Interviewer: The target is a bacterial HEPN domain-containing protein.

Target sequence: MTKIDVIKRWKESGRKNFDVARDMMKLGHYDWALFMGQLALEKLLKGLVVKRTGKLPPPVHNLVQLAKAARLSFDTNKTANLTTITRFHIVARYDDVKYEFYKEATESYAEKWVKIIEEYFVWIQKLY

Starting nanobody sequence: EVQLVESGGGLVQAGGSLRLSCVASGITISGNAMAWYRQPPGNERDWVATILGSLTLYADSVKGRFTVSRDNAKNTLYLQMNSLEPEDTATYYCWDIESDIWGQGTLVTVSS

Predicted structure:
Amino acid sequence: MTKIDVIKRWKESGRKNFDVARDMMKLGHYDWALFMGQLALEKLLKGLVVKRTGKLPPPVHNLVQLAKAARLSFDTNKTANLTTITRFHIVARYDDVKYEFYKEATESYAEKWVKIIEEYFVWIQKLY
Amino acid sequence: EVQLVESGGGLVQAGGSLRLSCVASGITISGNAMAWYRQPPGNERDWVATILGSLTLYADSVKGRFTVSRDNAKNTLYLQMNSLEPEDTATYYCWDIESDIWGQGTLVTVSS
Repeated sequence: MTKIDVIKRWKESGRKNFDVARDMMKLGHYDWALFMGQLALEKLLKGLVVKRTGKLPPPVHNLVQLAKAARLSFDTNKTANLTTITRFHIVARYDDVKYEFYKEATESYAEKWVKIIEEYFVWIQKLY
Repeated sequence: EVQLVESGGGLVQAGGSLRLSCVASGITISGNAMAWYRQPPGNERDWVATILGSLTLYADSVKGRFTVSRDNAKNTLYLQMNSLEPEDTATYYCWDIESDIWGQGTLVTVSS
């Protein structure tokens, strides 16, 4: 698989996850929407790491770490938001915290964070 | 090479049961978000069920009749389909959401 093919695969896979996140919002599955949204940004950042550095992305879910690996400049507000969004992957995966995440992921909470995720998705796409 | 291979499809009468398997090779699916989709003849692919850890989610049309599960030791995802109806006729696909790998599908035909 060429470098161009690898970048395209990460980018397309990220977009698929974001589309699923929007569908999960429409269906009222807010915890799943947030999980899918995190995964969408993760994949988009991994593709950008390959594009900007020519190297394989770190095998991590930490969006701040991935954004730094992609050589992005971003402020403390973006750092805080990427940190929060990173948590959506972790809490959805582990049984001992996933019930509390289900309760935290209300419609209004998910609407707020999916909107932020969409803004960041568009921001990162423009850097391609 | 990374593959997902579905099996267990076939012809079954309405009211019957089937268990579909999705065997992964080249990747470990333990802990991954996995899903089942189905494509009825001449139609688009529809979501059926998703699993992440112990958390499961089902489409309304299959809730209470279908159960998704996984056997980590066998690197296999399952779909238990009970009380099958002719409307369940479709090619069933498994999807590893995290790696974005799809299987080639297994055909389920439910006759009245």

Designer: Every structure and every effect on binding described here comes from computation, not from measurement.

Interviewer: Numbering sequentially along each chain, what does p.Asn32Glu do in the binder's CDR1?

Designer: Predicted binding is essentially unchanged. Asn32 only grazes the target's Arg93, and glutamate does the same, forming no salt bridge despite its complementary charge. The starting design remains the running best.

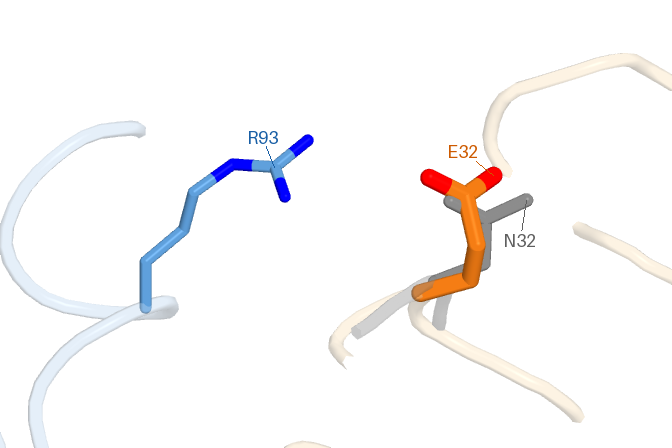
The p.Asn32Glu site near target Arg93, with the old side chain in gray, the new one in orange and target residues in blue. These views use one predicted model apiece and draw its polar contacts as dashes; the text counts only contacts that most of the models share.

Interviewer: What about p.Leu55Ser, in CDR2?

Designer: Predicted binding is much stronger. Leu55 lies against the target's Trp32 and Lys98. Serine keeps the tryptophan contact and hydrogen-bonds to the lysine, while binder Leu57 gains contact with target Met24. A small polar residue may suit the lysine's charged neighborhood and let the loop settle closer. This variant becomes the running best.

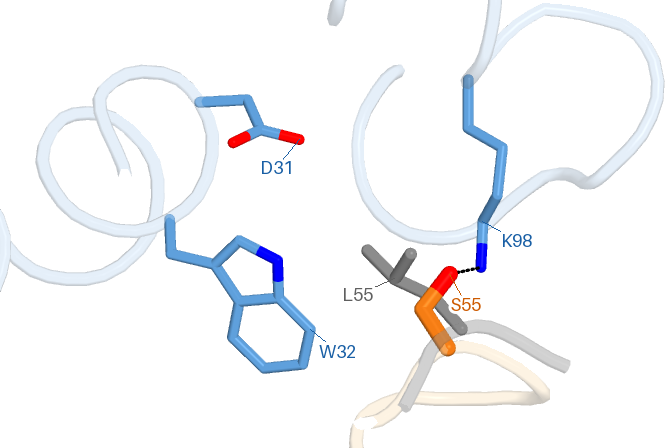
The p.Leu55Ser site with target Asp31, Trp32 and Lys98.

Interviewer: How does p.Leu52Phe fare in the same loop?

Designer: It makes predicted binding much weaker. Leu52 nestles among the target's Trp32, Phe35, Ala92 and Arg93, and phenylalanine touches the same residues, so the contacts alone don't explain the drop. Perhaps a broad, rigid ring fits this space poorly. Leucine stays.

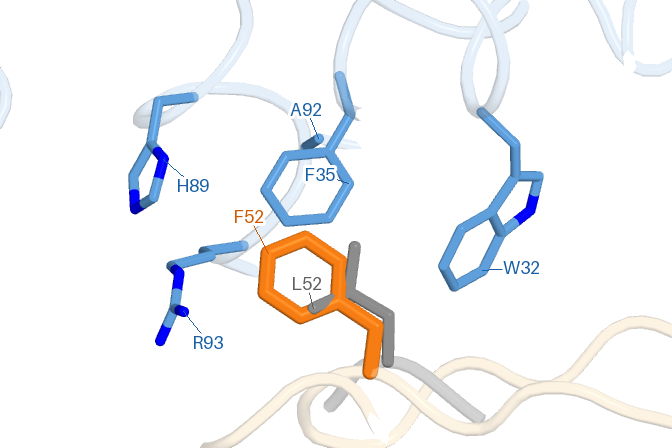
The p.Leu52Phe site with target Trp32, Phe35, His89, Ala92 and Arg93.

Interviewer: And p.Glu98Ile, in CDR3?

Designer: Much weaker binding is predicted. The binder's Glu98 forms a salt bridge with target Arg93 and a backbone hydrogen bond to target Lys43. Isoleucine loses both and rests against target Phe35 instead. Elsewhere, binder Gly31 and Leu52 let go of Arg93, and binder Ala33 leaves Phe35. The new hydrophobic contact apparently cannot make up for this wider disruption, and glutamate is retained.

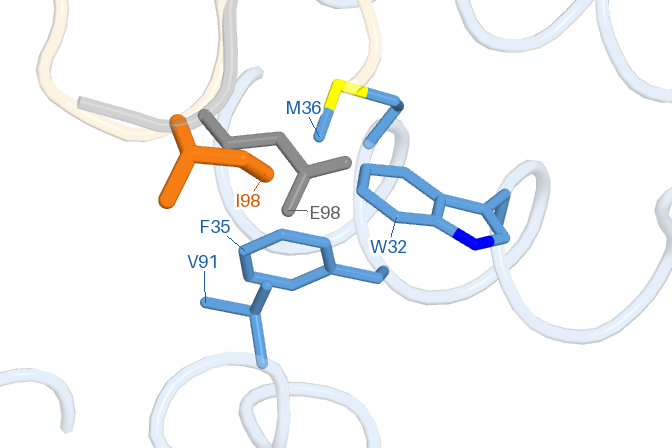
The p.Glu98Ile site with target Trp32, Phe35, Met36 and Val91, the old binder overlaid on the new pose.

Interviewer: What happens with p.Leu57Ile, in CDR2?

Designer: Predicted binding is stronger. Both side chains sit against the target's Met24, His29 and Trp32, so no new partner accounts for the gain. Isoleucine branches closer to the backbone, which might fit this largely hydrophobic patch better or steady the loop. It joins Ser55 in the running best.

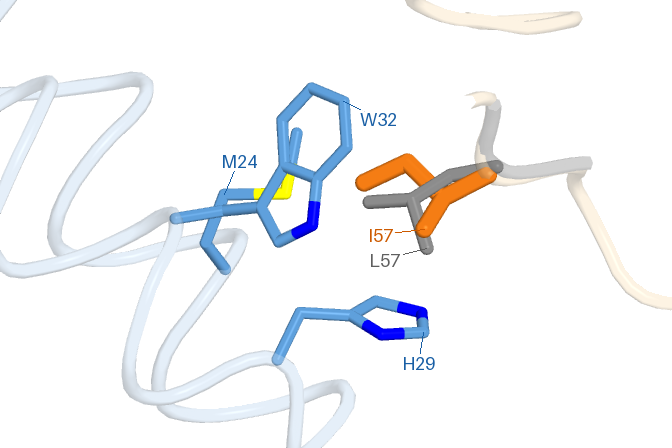
The p.Leu57Ile site with target Met24, His29 and Trp32.

Interviewer: What comes of p.Thr50Ser, also in CDR2?

Designer: This substitution strengthens predicted binding. Serine lacks threonine's methyl group but still meets target Trp32. Nearby, binder Ser55 stops leaning on Trp32 and trades its hydrogen bond to target Lys98 for simple contact with that lysine. Removing the methyl may let the loop reseat, though the contacts offer no clear cause. Ser50 is carried into the running best.

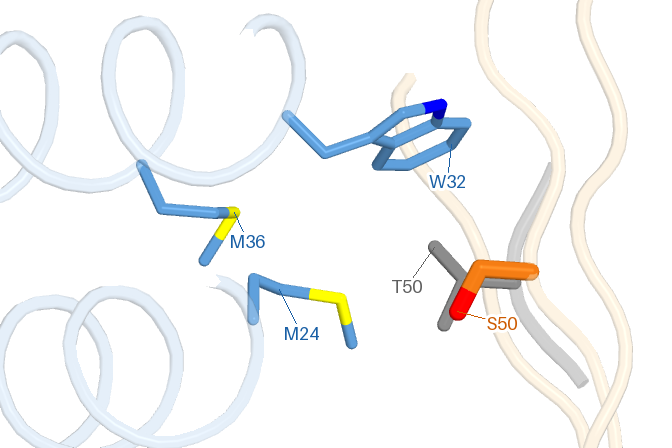
The p.Thr50Ser site with target Met24, Trp32 and Met36.

Interviewer: What does p.Leu52Gly do?

Designer: Predicted binding stays about the same. In the running best, Leu52 has its earlier partners plus a backbone hydrogen bond to target Lys98. Glycine only skims the target's Trp32, Val91 and Ala92. Binder Ala33 gains contact with Trp32, but target Arg93 loses its hydrogen bond from binder Gly31 and its salt bridge with binder Glu98. The contacts don't explain why this costs so little. Leucine is kept.

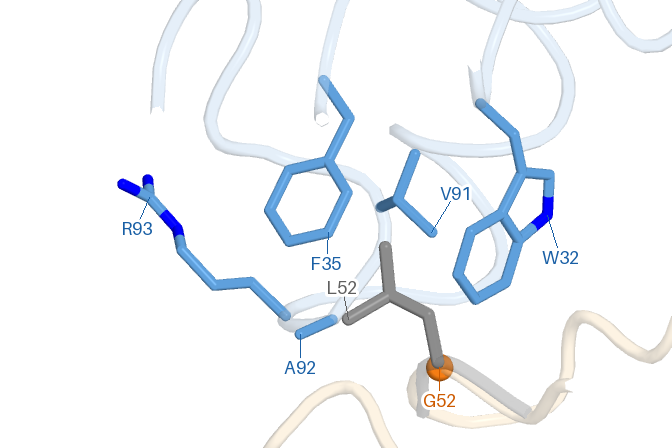
The p.Leu52Gly site with target Trp32, Phe35, Val91, Ala92 and Arg93.

Interviewer: And p.Leu52Arg?

Designer: There is no real change in predicted binding. Arginine keeps leucine's contacts with target Trp32 and Phe35, drops the others, and hydrogen-bonds to the backbone of target Ile90. Binder Ser55 shifts from target Lys98 to Trp32, while binder Gly31 and Ser54 lose their hydrogen bonds to target Arg93 and Asp95. Arginine is large but flexible, so it may adapt where phenylalanine cannot. It is not adopted.

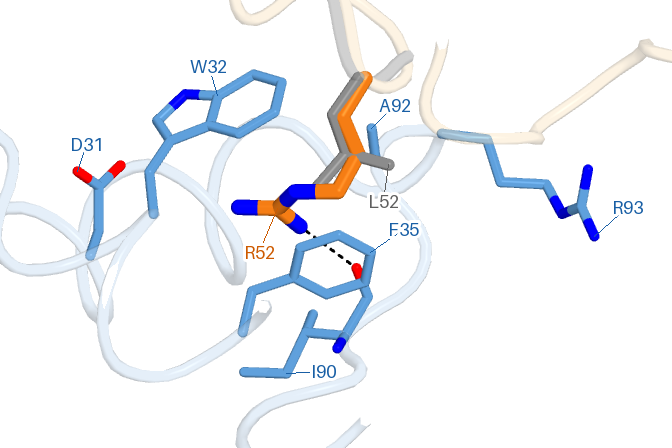
The p.Leu52Arg site with target Asp31, Trp32, Phe35, Ile90, Ala92 and Arg93.

Interviewer: In CDR3, how does p.Glu98Ser compare with the running best?

Designer: Its predicted binding is weaker. Serine preserves the backbone hydrogen bond to target Lys43, but it is short and uncharged, and the salt bridge with target Arg93 disappears. Polarity alone seems insufficient here, so Glu98 stays.

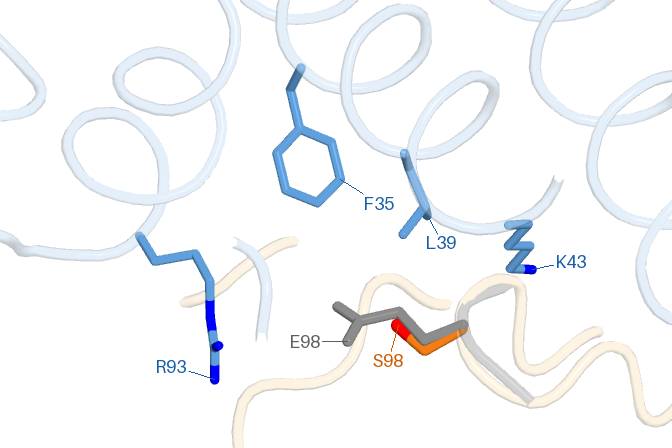
The p.Glu98Ser site with target Phe35, Leu39, Lys43 and Arg93.

Interviewer: What about p.Glu98Gly?

Designer: Predicted binding is again weaker, and the variant is dropped. The backbone still bonds to target Lys43, but there is no side chain to pair with target Arg93. Every replacement tried here gives up the negative charge and does worse, suggesting that the charge matters. Still, p.Leu52Gly loses the same bridge without a clear penalty, so the bridge may not be the whole explanation.

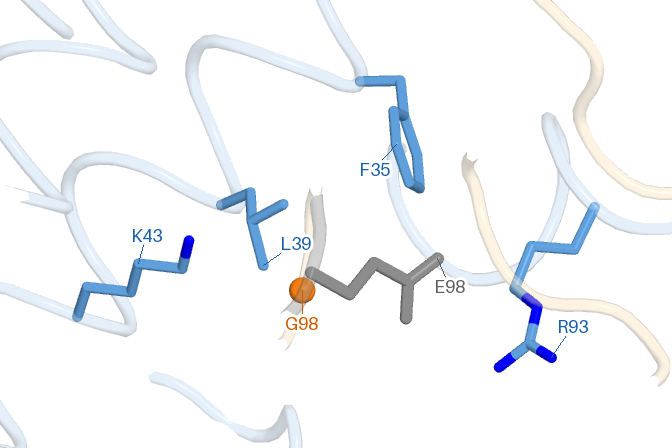
The p.Glu98Gly site with target Phe35, Leu39, Lys43 and Arg93.

Interviewer: Back in CDR2, what is the effect of p.Leu52Asp?

Designer: Predicted binding holds level. Aspartate keeps touching target Trp32, gives up Phe35, Ala92 and Arg93, and replaces the backbone hydrogen bond to target Lys98 with a salt bridge. That charge pairing may offset the lost packing. With no net gain, Leu52 remains.

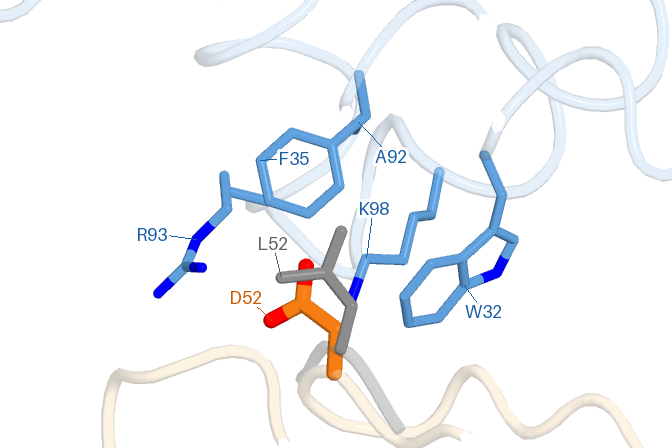
The p.Leu52Asp site with target Trp32, Phe35, Ala92, Arg93 and Lys98.

Interviewer: How about p.Tyr58Arg, further along CDR2?

Designer: It makes little difference to predicted binding. Tyr58 merely brushes target His29, and arginine finds no lasting partner, so there seems little to lose at this edge. The running best is unchanged.

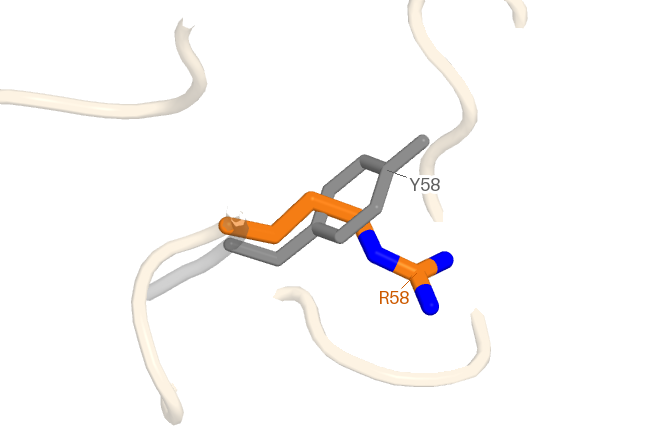
The p.Tyr58Arg site, with no target residue near enough to be drawn.

Interviewer: What does p.Ser54Gly do in that loop?

Designer: Predicted binding is much the same. Ser54 hydrogen-bonds to target Asp95, whereas glycine has only glancing contact with the target's Asp95 and Lys98. The bond may be worth little because water can satisfy the same groups. Serine is kept.

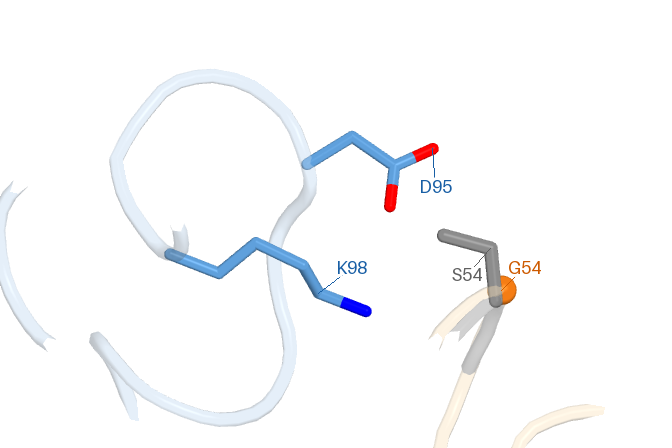
The p.Ser54Gly site with target Asp95 and Lys98.

Interviewer: And p.Tyr58Ser?

Designer: No appreciable change in binding is predicted. Serine, like tyrosine, makes only faint contact with target His29. Together with the arginine variant, this suggests the aromatic ring contributes little to the interface. Tyr58 stays.

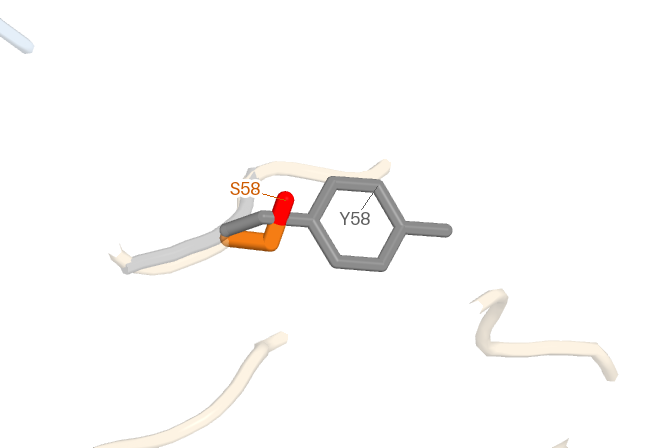
The p.Tyr58Ser site, with no target residue close enough to be shown.

Interviewer: What happens with p.Ser99Val, in CDR3?

Designer: Predicted binding hardly moves. Ser99 hydrogen-bonds to target Arg9 through its backbone, and valine does likewise, which probably explains why exchanging a polar side chain for a hydrophobic one matters so little. The substitution is not carried forward.

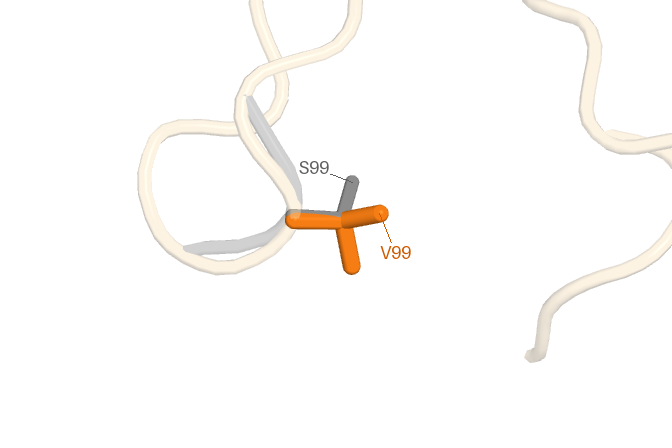
The p.Ser99Val site, with no target residue within drawing range.

Interviewer: And p.Ile101Leu, in the same loop?

Designer: Predicted binding is about equal to that of the running best. Ile101 just reaches target Arg9, while leucine makes no persistent contact, and binder Ser55 loses touch with target Lys98. Neither contact appears decisive, and isoleucine is retained.

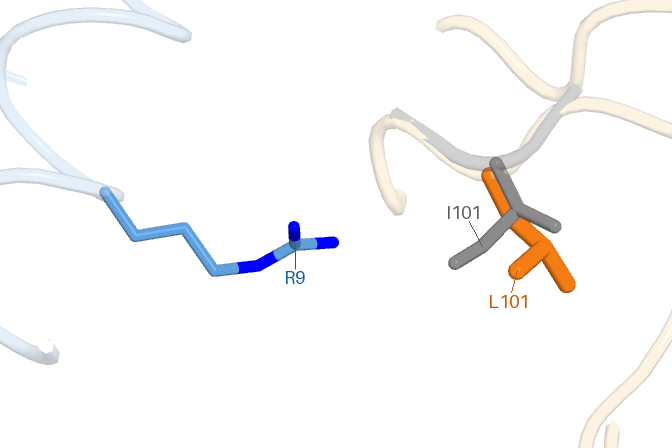
The p.Ile101Leu site with target Arg9.

Interviewer: Which design comes out best overall?

Designer: The one combining p.Leu55Ser, p.Leu57Ile and p.Thr50Ser, all in CDR2. Its predicted binding is much stronger than the starting design's, and its interface is modelled with confidence.

Final nanobody sequence: EVQLVESGGGLVQAGGSLRLSCVASGITISGNAMAWYRQPPGNERDWVASILGSSTIYADSVKGRFTVSRDNAKNTLYLQMNSLEPEDTATYYCWDIESDIWGQGTLVTVSS

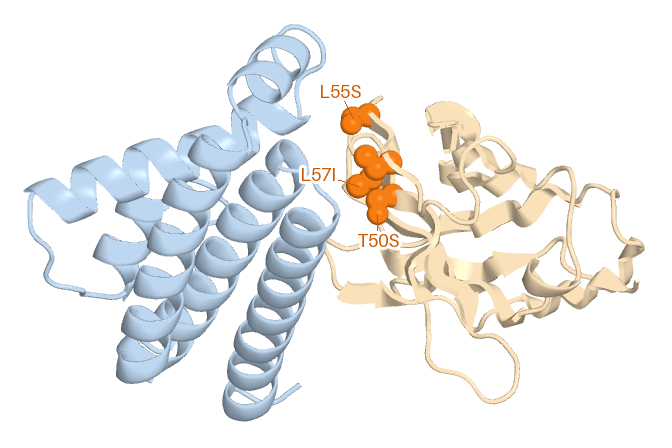
The whole final complex, with the target in pale blue, the binder in pale orange and the side chains that differ from the start as orange spheres.

Interviewer: What does this target want from a binder?

Designer: The predictions favor a close fit of modestly sized side chains around the target's Trp32. On the binder, that means serine at 50, isoleucine at 57 against target Met24, His29 and Trp32, and serine at 55, which in the final model hydrogen-bonds to Trp32 and touches target Lys98. Binder position 52 accepts leucine, glycine, arginine or aspartate, but phenylalanine is best avoided.

They also favor glutamate at binder position 98, facing target Arg93. Uncharged replacements weaken predicted binding, isoleucine most of all.

The rest of the modelled interface includes hydrophobic contacts from binder Ala33 to target Phe35, Trp47 to Met24 and Leu27, Trp95 to Val20, and Ile97 to Met36, plus a salt bridge from binder Asp100 to target Lys16. No variant tests those binder residues, so keeping them is the cautious choice. Binder positions 32, 54, 58, 99 and 101 tolerate the substitutions tried but show no predicted gain from them.